# Side-chain chemistry at the interface of a minibinder and a zinc-binding protein

The target is a zinc-binding protein from an unclassified member of the Bacillota, and the sequence used may represent just one domain. Its binding site spans helices, loops and a short strand, mixing arginines and lysines with aromatic side chains.

Target sequence: MANISIVCKGCGETFLFTDNEQAFYKEKGLLNQPERCTTCRKAARGQRSDRRDSDRNQREMFPAVCDGCGKETMVPFRPTTGKPVYCRDCFKPNYNR

The starting binder has 88 residues, arranged in three helices.

Starting sequence: SLRAEVANYRNRAREARRILARIRGDPDRKFMALEIAYWLEYLAEEMERDLNESPDIYGMEEIMAAEAERRSLASQLRAILQELINAQ

Co-folded model of the target and the binder:
């Protein structure tokens, strides 16, 4: 399987879409090829993350303070008084449940 | 495939909601089933949006990073859901 050279639409530099990446895309069921190099993809993802905060199709998220680490986090359910709330990193099956 | 993974998260969320509907007199288990359903639905929605809205920013490195970010949570959710199923 041969590498494919692609001209980045973001910066105009040529980058490789390797045979390993092609196999990965096939395994994951991805039908498209990348159009931007890694650097330009990261920049585009940054812009997208900013727009995500304002997207109207986002699931309603609720602010909470994680009872595991004490950090402010967002959860996809309304916190219940008297029930512990855990962030994505602290959520575990056996703690205080 | 990634779309099959999205479907799997949604299927697990439906299963959690079925368990929720059957729980009687156990508010802690009801809350746990509901919390699992919400997180699984959120993960499915997040992943599907990334797949559908960003064909020019979604590559191997981005997929691997996203999987790493959600892997711990997804693993814990599946474990708890299996415990709820087994207790039926």
């Amino acid at each position: 399987m041969a590498n494919i050279s692609i001209v980045c639409k973001g910066c105009g530099e040529t980058f490789l879409f390797t045979d390993n990446e092609q196999a990965f895309y096939k395994e994951k069921g991805l039908l498209n090829q990348p159009e931007r190099c890694t650097t330009c993809r990261k920049a585009a993802r940054g812009q997208r993350s900013d727009r995500r905060d304002s997207d109207r199709n986002q699931r309603e998220m609720f602010p909470a303070v994680c009872d595991g680490c004490g950090k402010e986090t967002m959860v996809p359910f309304r916190p219940t008084t008297g029930k512990p709330v855990y962030c994505r990193d602290c959520f575990k099956p056996n703690y205080n449940r | 495939s990634l779309r099959a993974e999205v479907a799997n998260y949604r299927n697990r969320a439906r299963e959690a909601r079925r368990i929720l509907a059957r729980i009687r007199g156990d508010p802690d288990r009801k809350f746990m089933a509901l919390e699992i359903a919400y997180w699984l639905e959120y993960l499915a929605e997040e992943m599907e949006r990334d797949l559908n809205e960003s064909p020019d920013i979604y590559g191997m490195e981005e997929i691997m990073a996203a999987e790493a970010e959600r892997r711990s949570l997804a693993s814990q959710l599946r474990a708890i859901l299996q415990e709820l199923i087994n207790a039926q």

All structures here are modeled, and every effect on binding is a prediction drawn from them rather than a measurement. Each step is compared with the baseline, the best design up to that point.

## The helices and their connecting loop

With D28E+E61Y, the binder's predicted hold on the target loosens. In the baseline, binder Asp28 forms a salt bridge with target Lys83, and binder Glu61, in the third helix, hydrogen-bonds to target Thr38. The variant cannot be placed reliably, and neither substitution can be blamed individually.

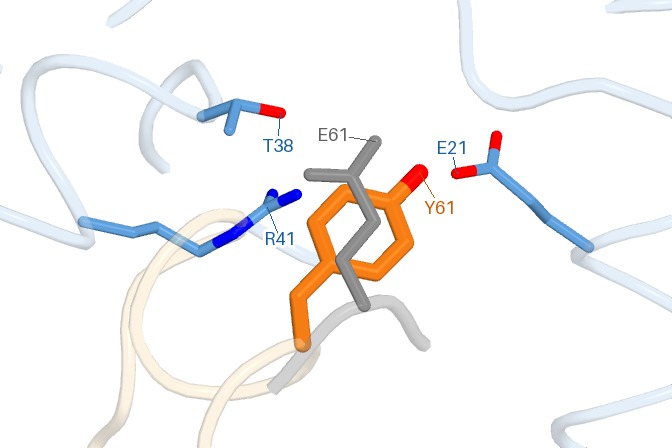
E61Y overlaid on the earlier pose near target Glu21, Thr38 and Arg41, with the old side chain gray, the new one orange and target residues blue. Dashes in these pictures mark polar contacts in a single prediction; some don't hold up in repeat predictions, and the text doesn't count them.

Variant S54E has higher predicted affinity and becomes the baseline. Neither serine nor glutamate at this binder loop position makes a persistent contact, so the contacts leave the gain unexplained. General attraction to a positively charged surface is one possibility.

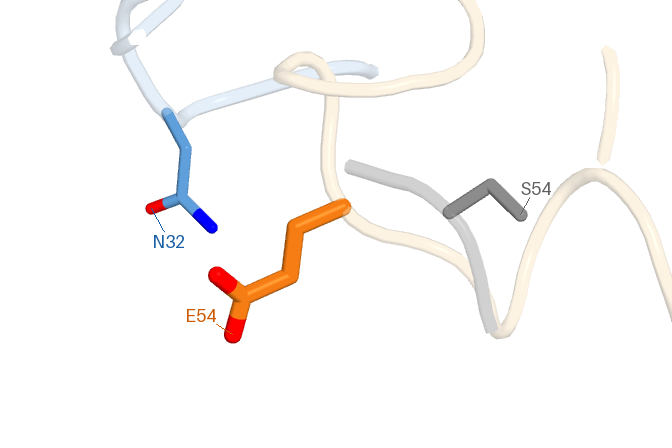
S54E near target Asn32, with the old binder overlaid on the new pose.

Modeling suggests that, upon Y38F, the binder retains about the same affinity, so the baseline stands. Both rings lie against target Pro76 and Phe77, while binder Glu35 gains a salt bridge to target Arg97. The hydroxyl of this second-helix tyrosine appears dispensable.

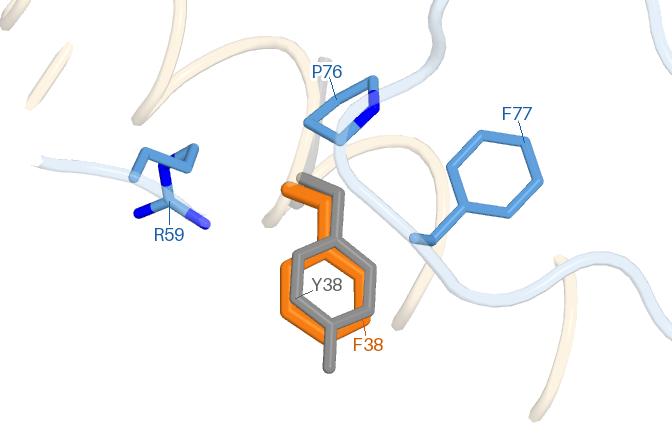
Y38F beside target Arg59, Pro76 and Phe77.

E67R is predicted to destabilize the complex greatly and is discarded. Binder Glu67, in the third helix, pairs with target Lys28, whereas the arginine variant yields no dependable binding geometry. Charge reversal probably turns an attraction into a repulsion.

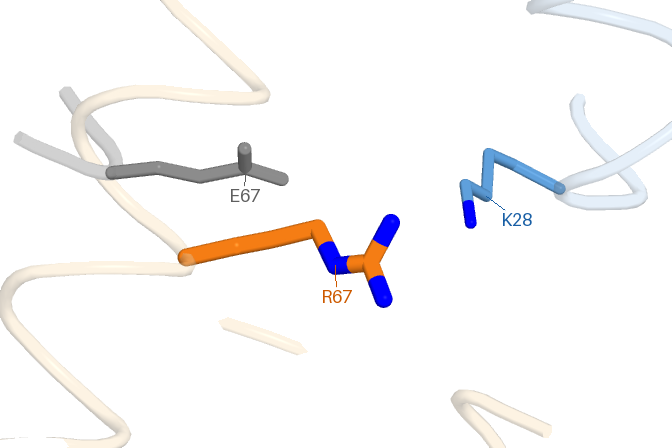
E67R beside target Lys28.

## The second helix and the target's aromatic patch

With E35D+Y58G, the modeled hold loosens sharply. Binder Glu35 rests against target Phe77 and Phe91, and binder Tyr58, in the loop, against target Arg45. The variant's placement is uncertain. Aspartate shortens the reach and glycine removes a ring while adding flexibility, so either could be responsible.

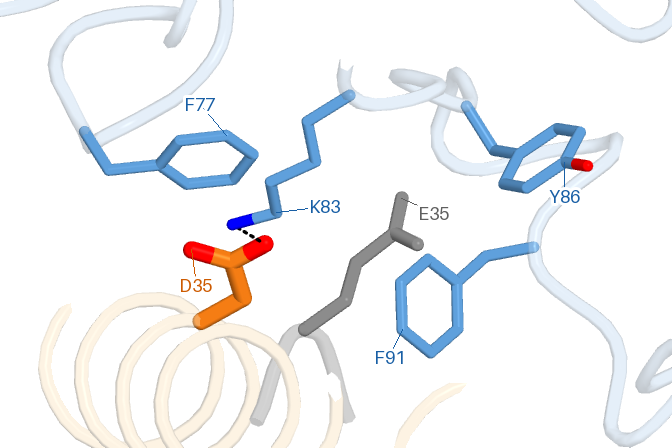
E35D among target Phe77, Lys83, Tyr86 and Phe91.

Variant F31N+I36M has much higher predicted affinity and becomes the baseline. Binder Phe31 lies against target Lys83, while Asn31 only grazes Lys83 and Thr80. Binder Ile36 has no lasting contact, but Met36 reaches target Phe91 and Tyr95, as binder Gln76 and Leu77 lose touch with Phe91. Binder Glu5 also gains a salt bridge to target Lys28. Flexible, nonpolar methionine plausibly suits the aromatic patch, although the two substitutions are not tested separately.

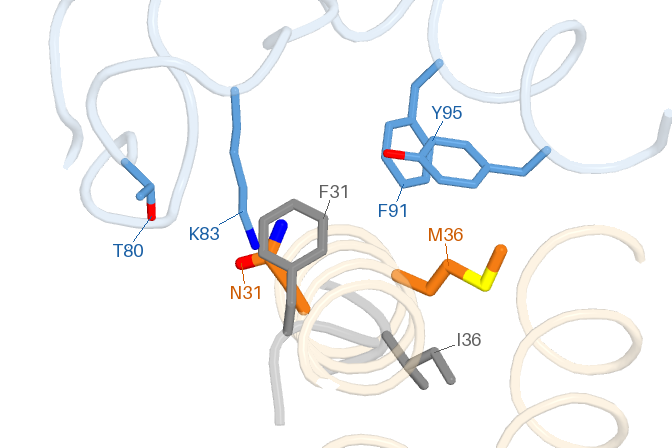
F31N+I36M near target Thr80, Lys83, Phe91 and Tyr95, with the old binder overlaid on the new pose.

Upon E53D, modeling suggests that affinity is essentially preserved, and the baseline stays. Either acid at this end of the binder's second helix forms a salt bridge with target Arg52, whose long side chain can presumably accommodate the shorter partner.

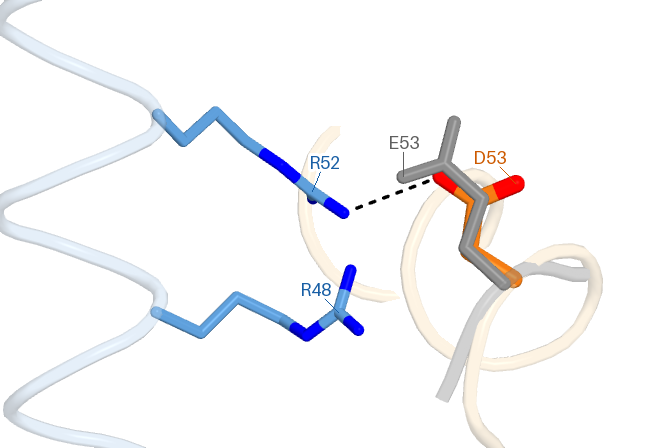
E53D beside target Arg48 and Arg52.

Y38F+L43F leaves the computed stability of the complex about unchanged and is not adopted. Binder Phe38 again meets target Pro76 and Phe77, and binder Phe43 lies against target Arg88 as leucine does. Salt bridges to target Arg48 shift from binder Glu46 to Glu53. The larger side chain at position 43 seems tolerated without adding anything.

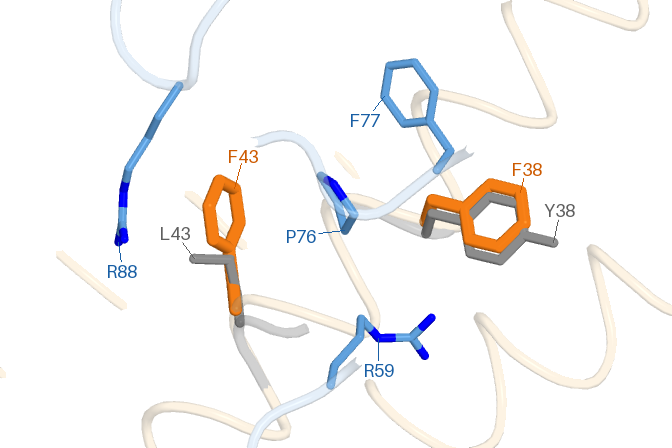
Y38F+L43F beside target Arg59, Pro76, Phe77 and Arg88.

## The binder's acidic surface

With E35T+D50Y, the predicted hold becomes far looser. Binder Thr35 keeps the glutamate's contacts with target Phe77 and Phe91, but binder Tyr50 loses the salt bridges that Asp50 makes with target Arg48 and Arg52. The binder shifts, and its Trp39 leaves target Phe77 and Cys87. The lost charge is a likely cause, though threonine, which favors helices poorly, may contribute.

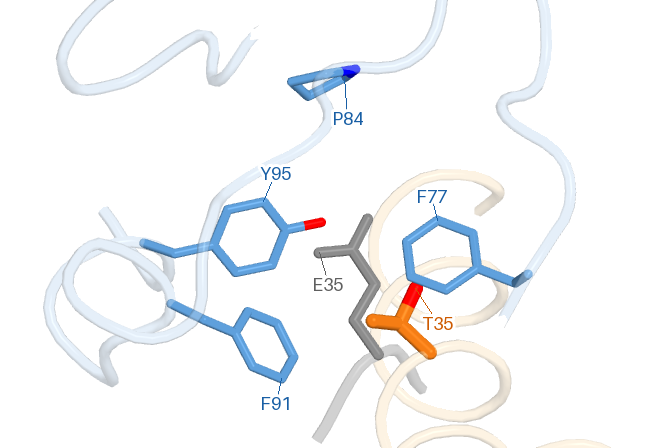
E35T among target Phe77, Pro84, Phe91 and Tyr95.

Variant E46M+E69Q has far lower predicted affinity than the baseline. Binder Glu46 bridges target Arg48 and Arg88, and binder Glu69, from the third helix, also pairs with Arg88. The models settle on no trustworthy arrangement for the variant. Neutralizing both acids probably deprives Arg88 of its charged partners, though their individual importance is unknown.

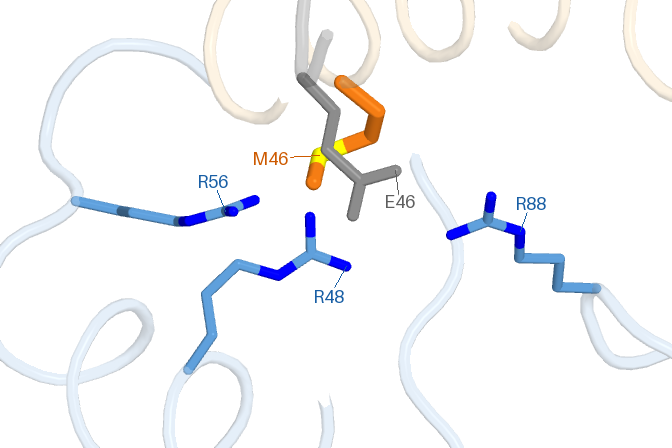
E46M overlaid on the earlier pose near target Arg48, Arg56 and Arg88.

Modeling suggests that S72D leaves affinity much as it is, and the baseline remains. Neither side chain at this third-helix position engages the target consistently, and binder Glu46 loses its salt bridge to target Arg48. Extra negative charge is apparently not helpful everywhere.

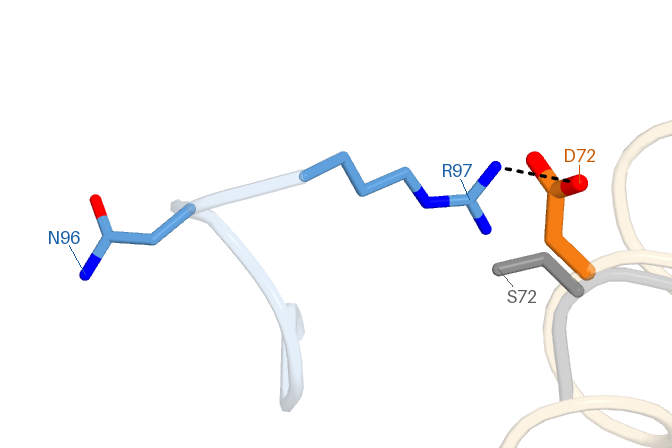
S72D near target Asn96 and Arg97.

S1V+E61Y is computed to destabilize the complex severely. Binder Ser1 only brushes target Lys28, and binder Glu61 now scarcely meets target Thr38. These faint contacts do not explain why the variant lacks a reliable pose. Both variants containing Tyr61 fare worse, suggesting that its bulk or lost charge is unfavorable, but it is never tested alone.

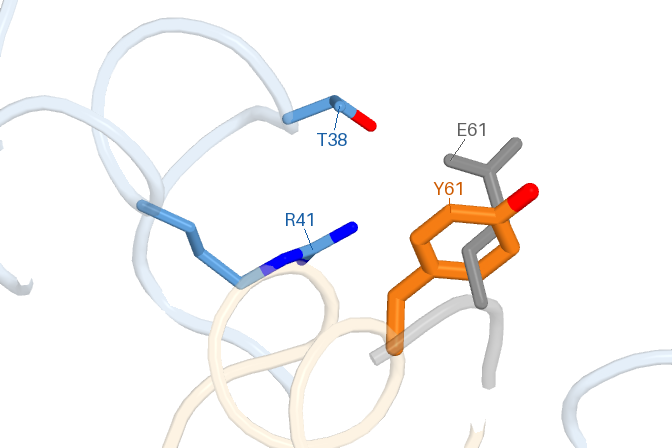
E61Y overlaid on the earlier pose near target Thr38 and Arg41.

## The loop and the flanking contacts

With I57T, the predicted hold is about the same, and the baseline is kept. In the binder's loop, Ile57 touches target Arg45 and Arg48, while Thr57 retains only Arg45. New interactions may compensate, as binder Glu54 pairs with Arg48 and binder Tyr58 hydrogen-bonds to Arg45.

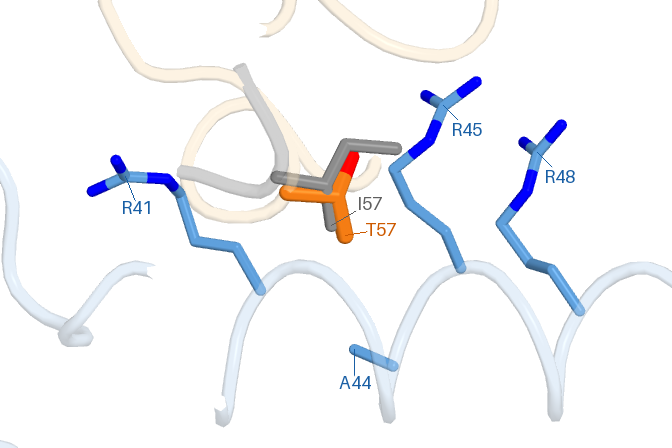
I57T among target Arg41, Ala44, Arg45 and Arg48.

Variant E35Q+Y58W has higher predicted affinity and becomes the baseline. Binder Gln35 keeps the contact with target Phe77, gives up Phe91, and hydrogen-bonds to the backbone of target Pro84 and Tyr86. Binder Asn31 and Trp39 also gain hydrogen bonds to that stretch of backbone. Binder Trp58 lies against target Arg45, replacing the backbone hydrogen bond from Tyr58 to target Tyr25.

Glutamine retains the reach that aspartate and threonine lack and, unlike glutamate, can donate hydrogen bonds, while tryptophan offers arginine a broad ring. Either substitution could underlie the gain.

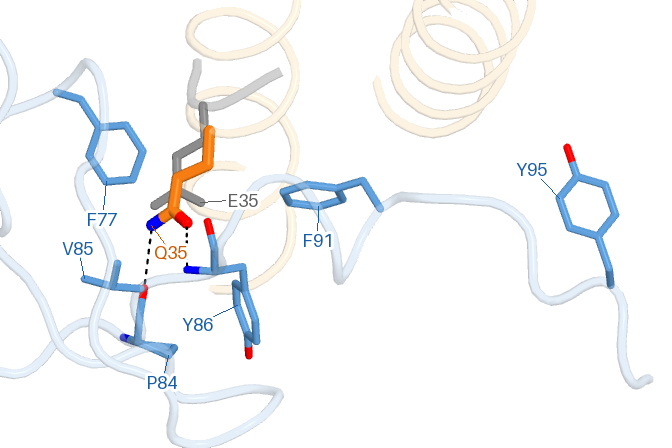
E35Q among target Phe77, Pro84, Val85, Tyr86, Phe91 and Tyr95.

Modeling suggests that, upon L2G+D56H, the binder loses much of its affinity. Binder Gly2 keeps a backbone hydrogen bond to target Lys28 but loses leucine's packing against Lys28 and Leu30. Binder Asp56, although close to the like-charged target Glu35, pairs with target Arg36 and hydrogen-bonds to the backbone of both. His56 merely touches Glu35. Both losses probably count, outweighing any relief from repulsion.

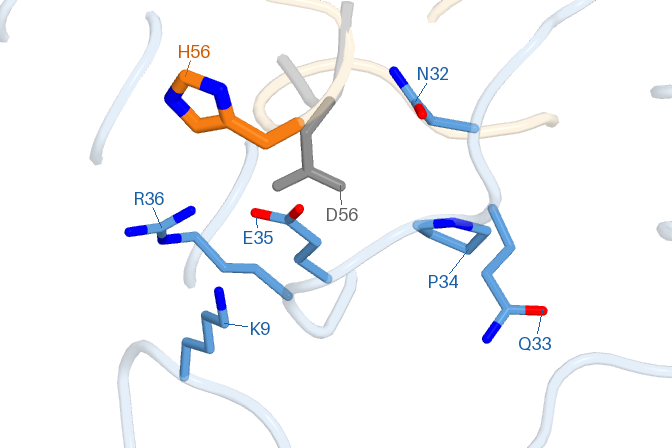
D56H beside target Asn32, Gln33, Pro34, Glu35 and Arg36.

E5I+D50N is predicted to destabilize the complex and is not kept. Binder Glu5, in the first helix, loses its salt bridge to target Lys28, and binder Asp50 loses those to target Arg48 and Arg52. Neither replacement makes a lasting contact. Asparagine resembles aspartate in shape yet disengages as tyrosine does, which points to a need for charge at position 50, although the effect of Ile5 cannot be separated.

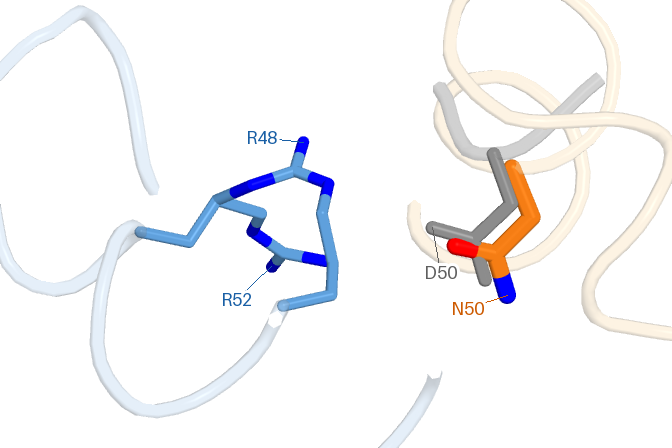
D50N beside target Arg48 and Arg52.

## The interface as a whole

The best design combines S54E, F31N+I36M and E35Q+Y58W. It is predicted to bind far better than the starting design, with a confidently modeled interface.

Final sequence: SLRAEVANYRNRAREARRILARIRGDPDRKNMALQMAYWLEYLAEEMERDLNEEPDIWGMEEIMAAEAERRSLASQLRAILQELINAQ

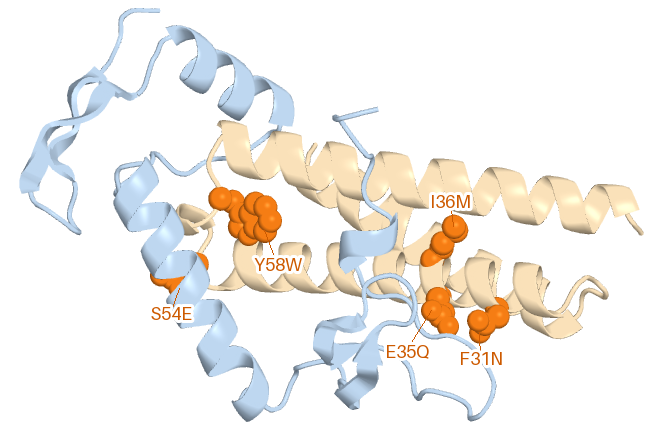
The final complex, with the target pale blue, the binder pale orange and the side chains that differ from the start as orange spheres.

The predictions favor a binder that covers the target's aromatic patch and supplies acids to its basic residues. On the binder, Met36 and the unvaried Trp39 pack against target Phe91, and either tyrosine or phenylalanine at position 38 meets target Phe77. The amides of binder Asn31 and Gln35 bond to the backbone around target Pro84. Binder Leu2 covers target Leu30, and binder Trp58 rests on target Arg45.

Acids appear preferable at binder positions 5 and 67 near target Lys28, at 46 and 50 near target Arg48 and Arg52, at 54 and 56 near target Arg36, and at 69 near target Arg88. Binder positions 43, 53, 57 and 72 tolerate the replacements tried.

The clearest thing to avoid is a positive charge facing target Lys28. On the less direct evidence of paired substitutions, the predictions also disfavor neutralizing salt-bridging acids at positions 5, 46, 50, 56 and 69, shortening residue 35, placing tyrosine at 61, and reducing residue 2 or 58 to glycine.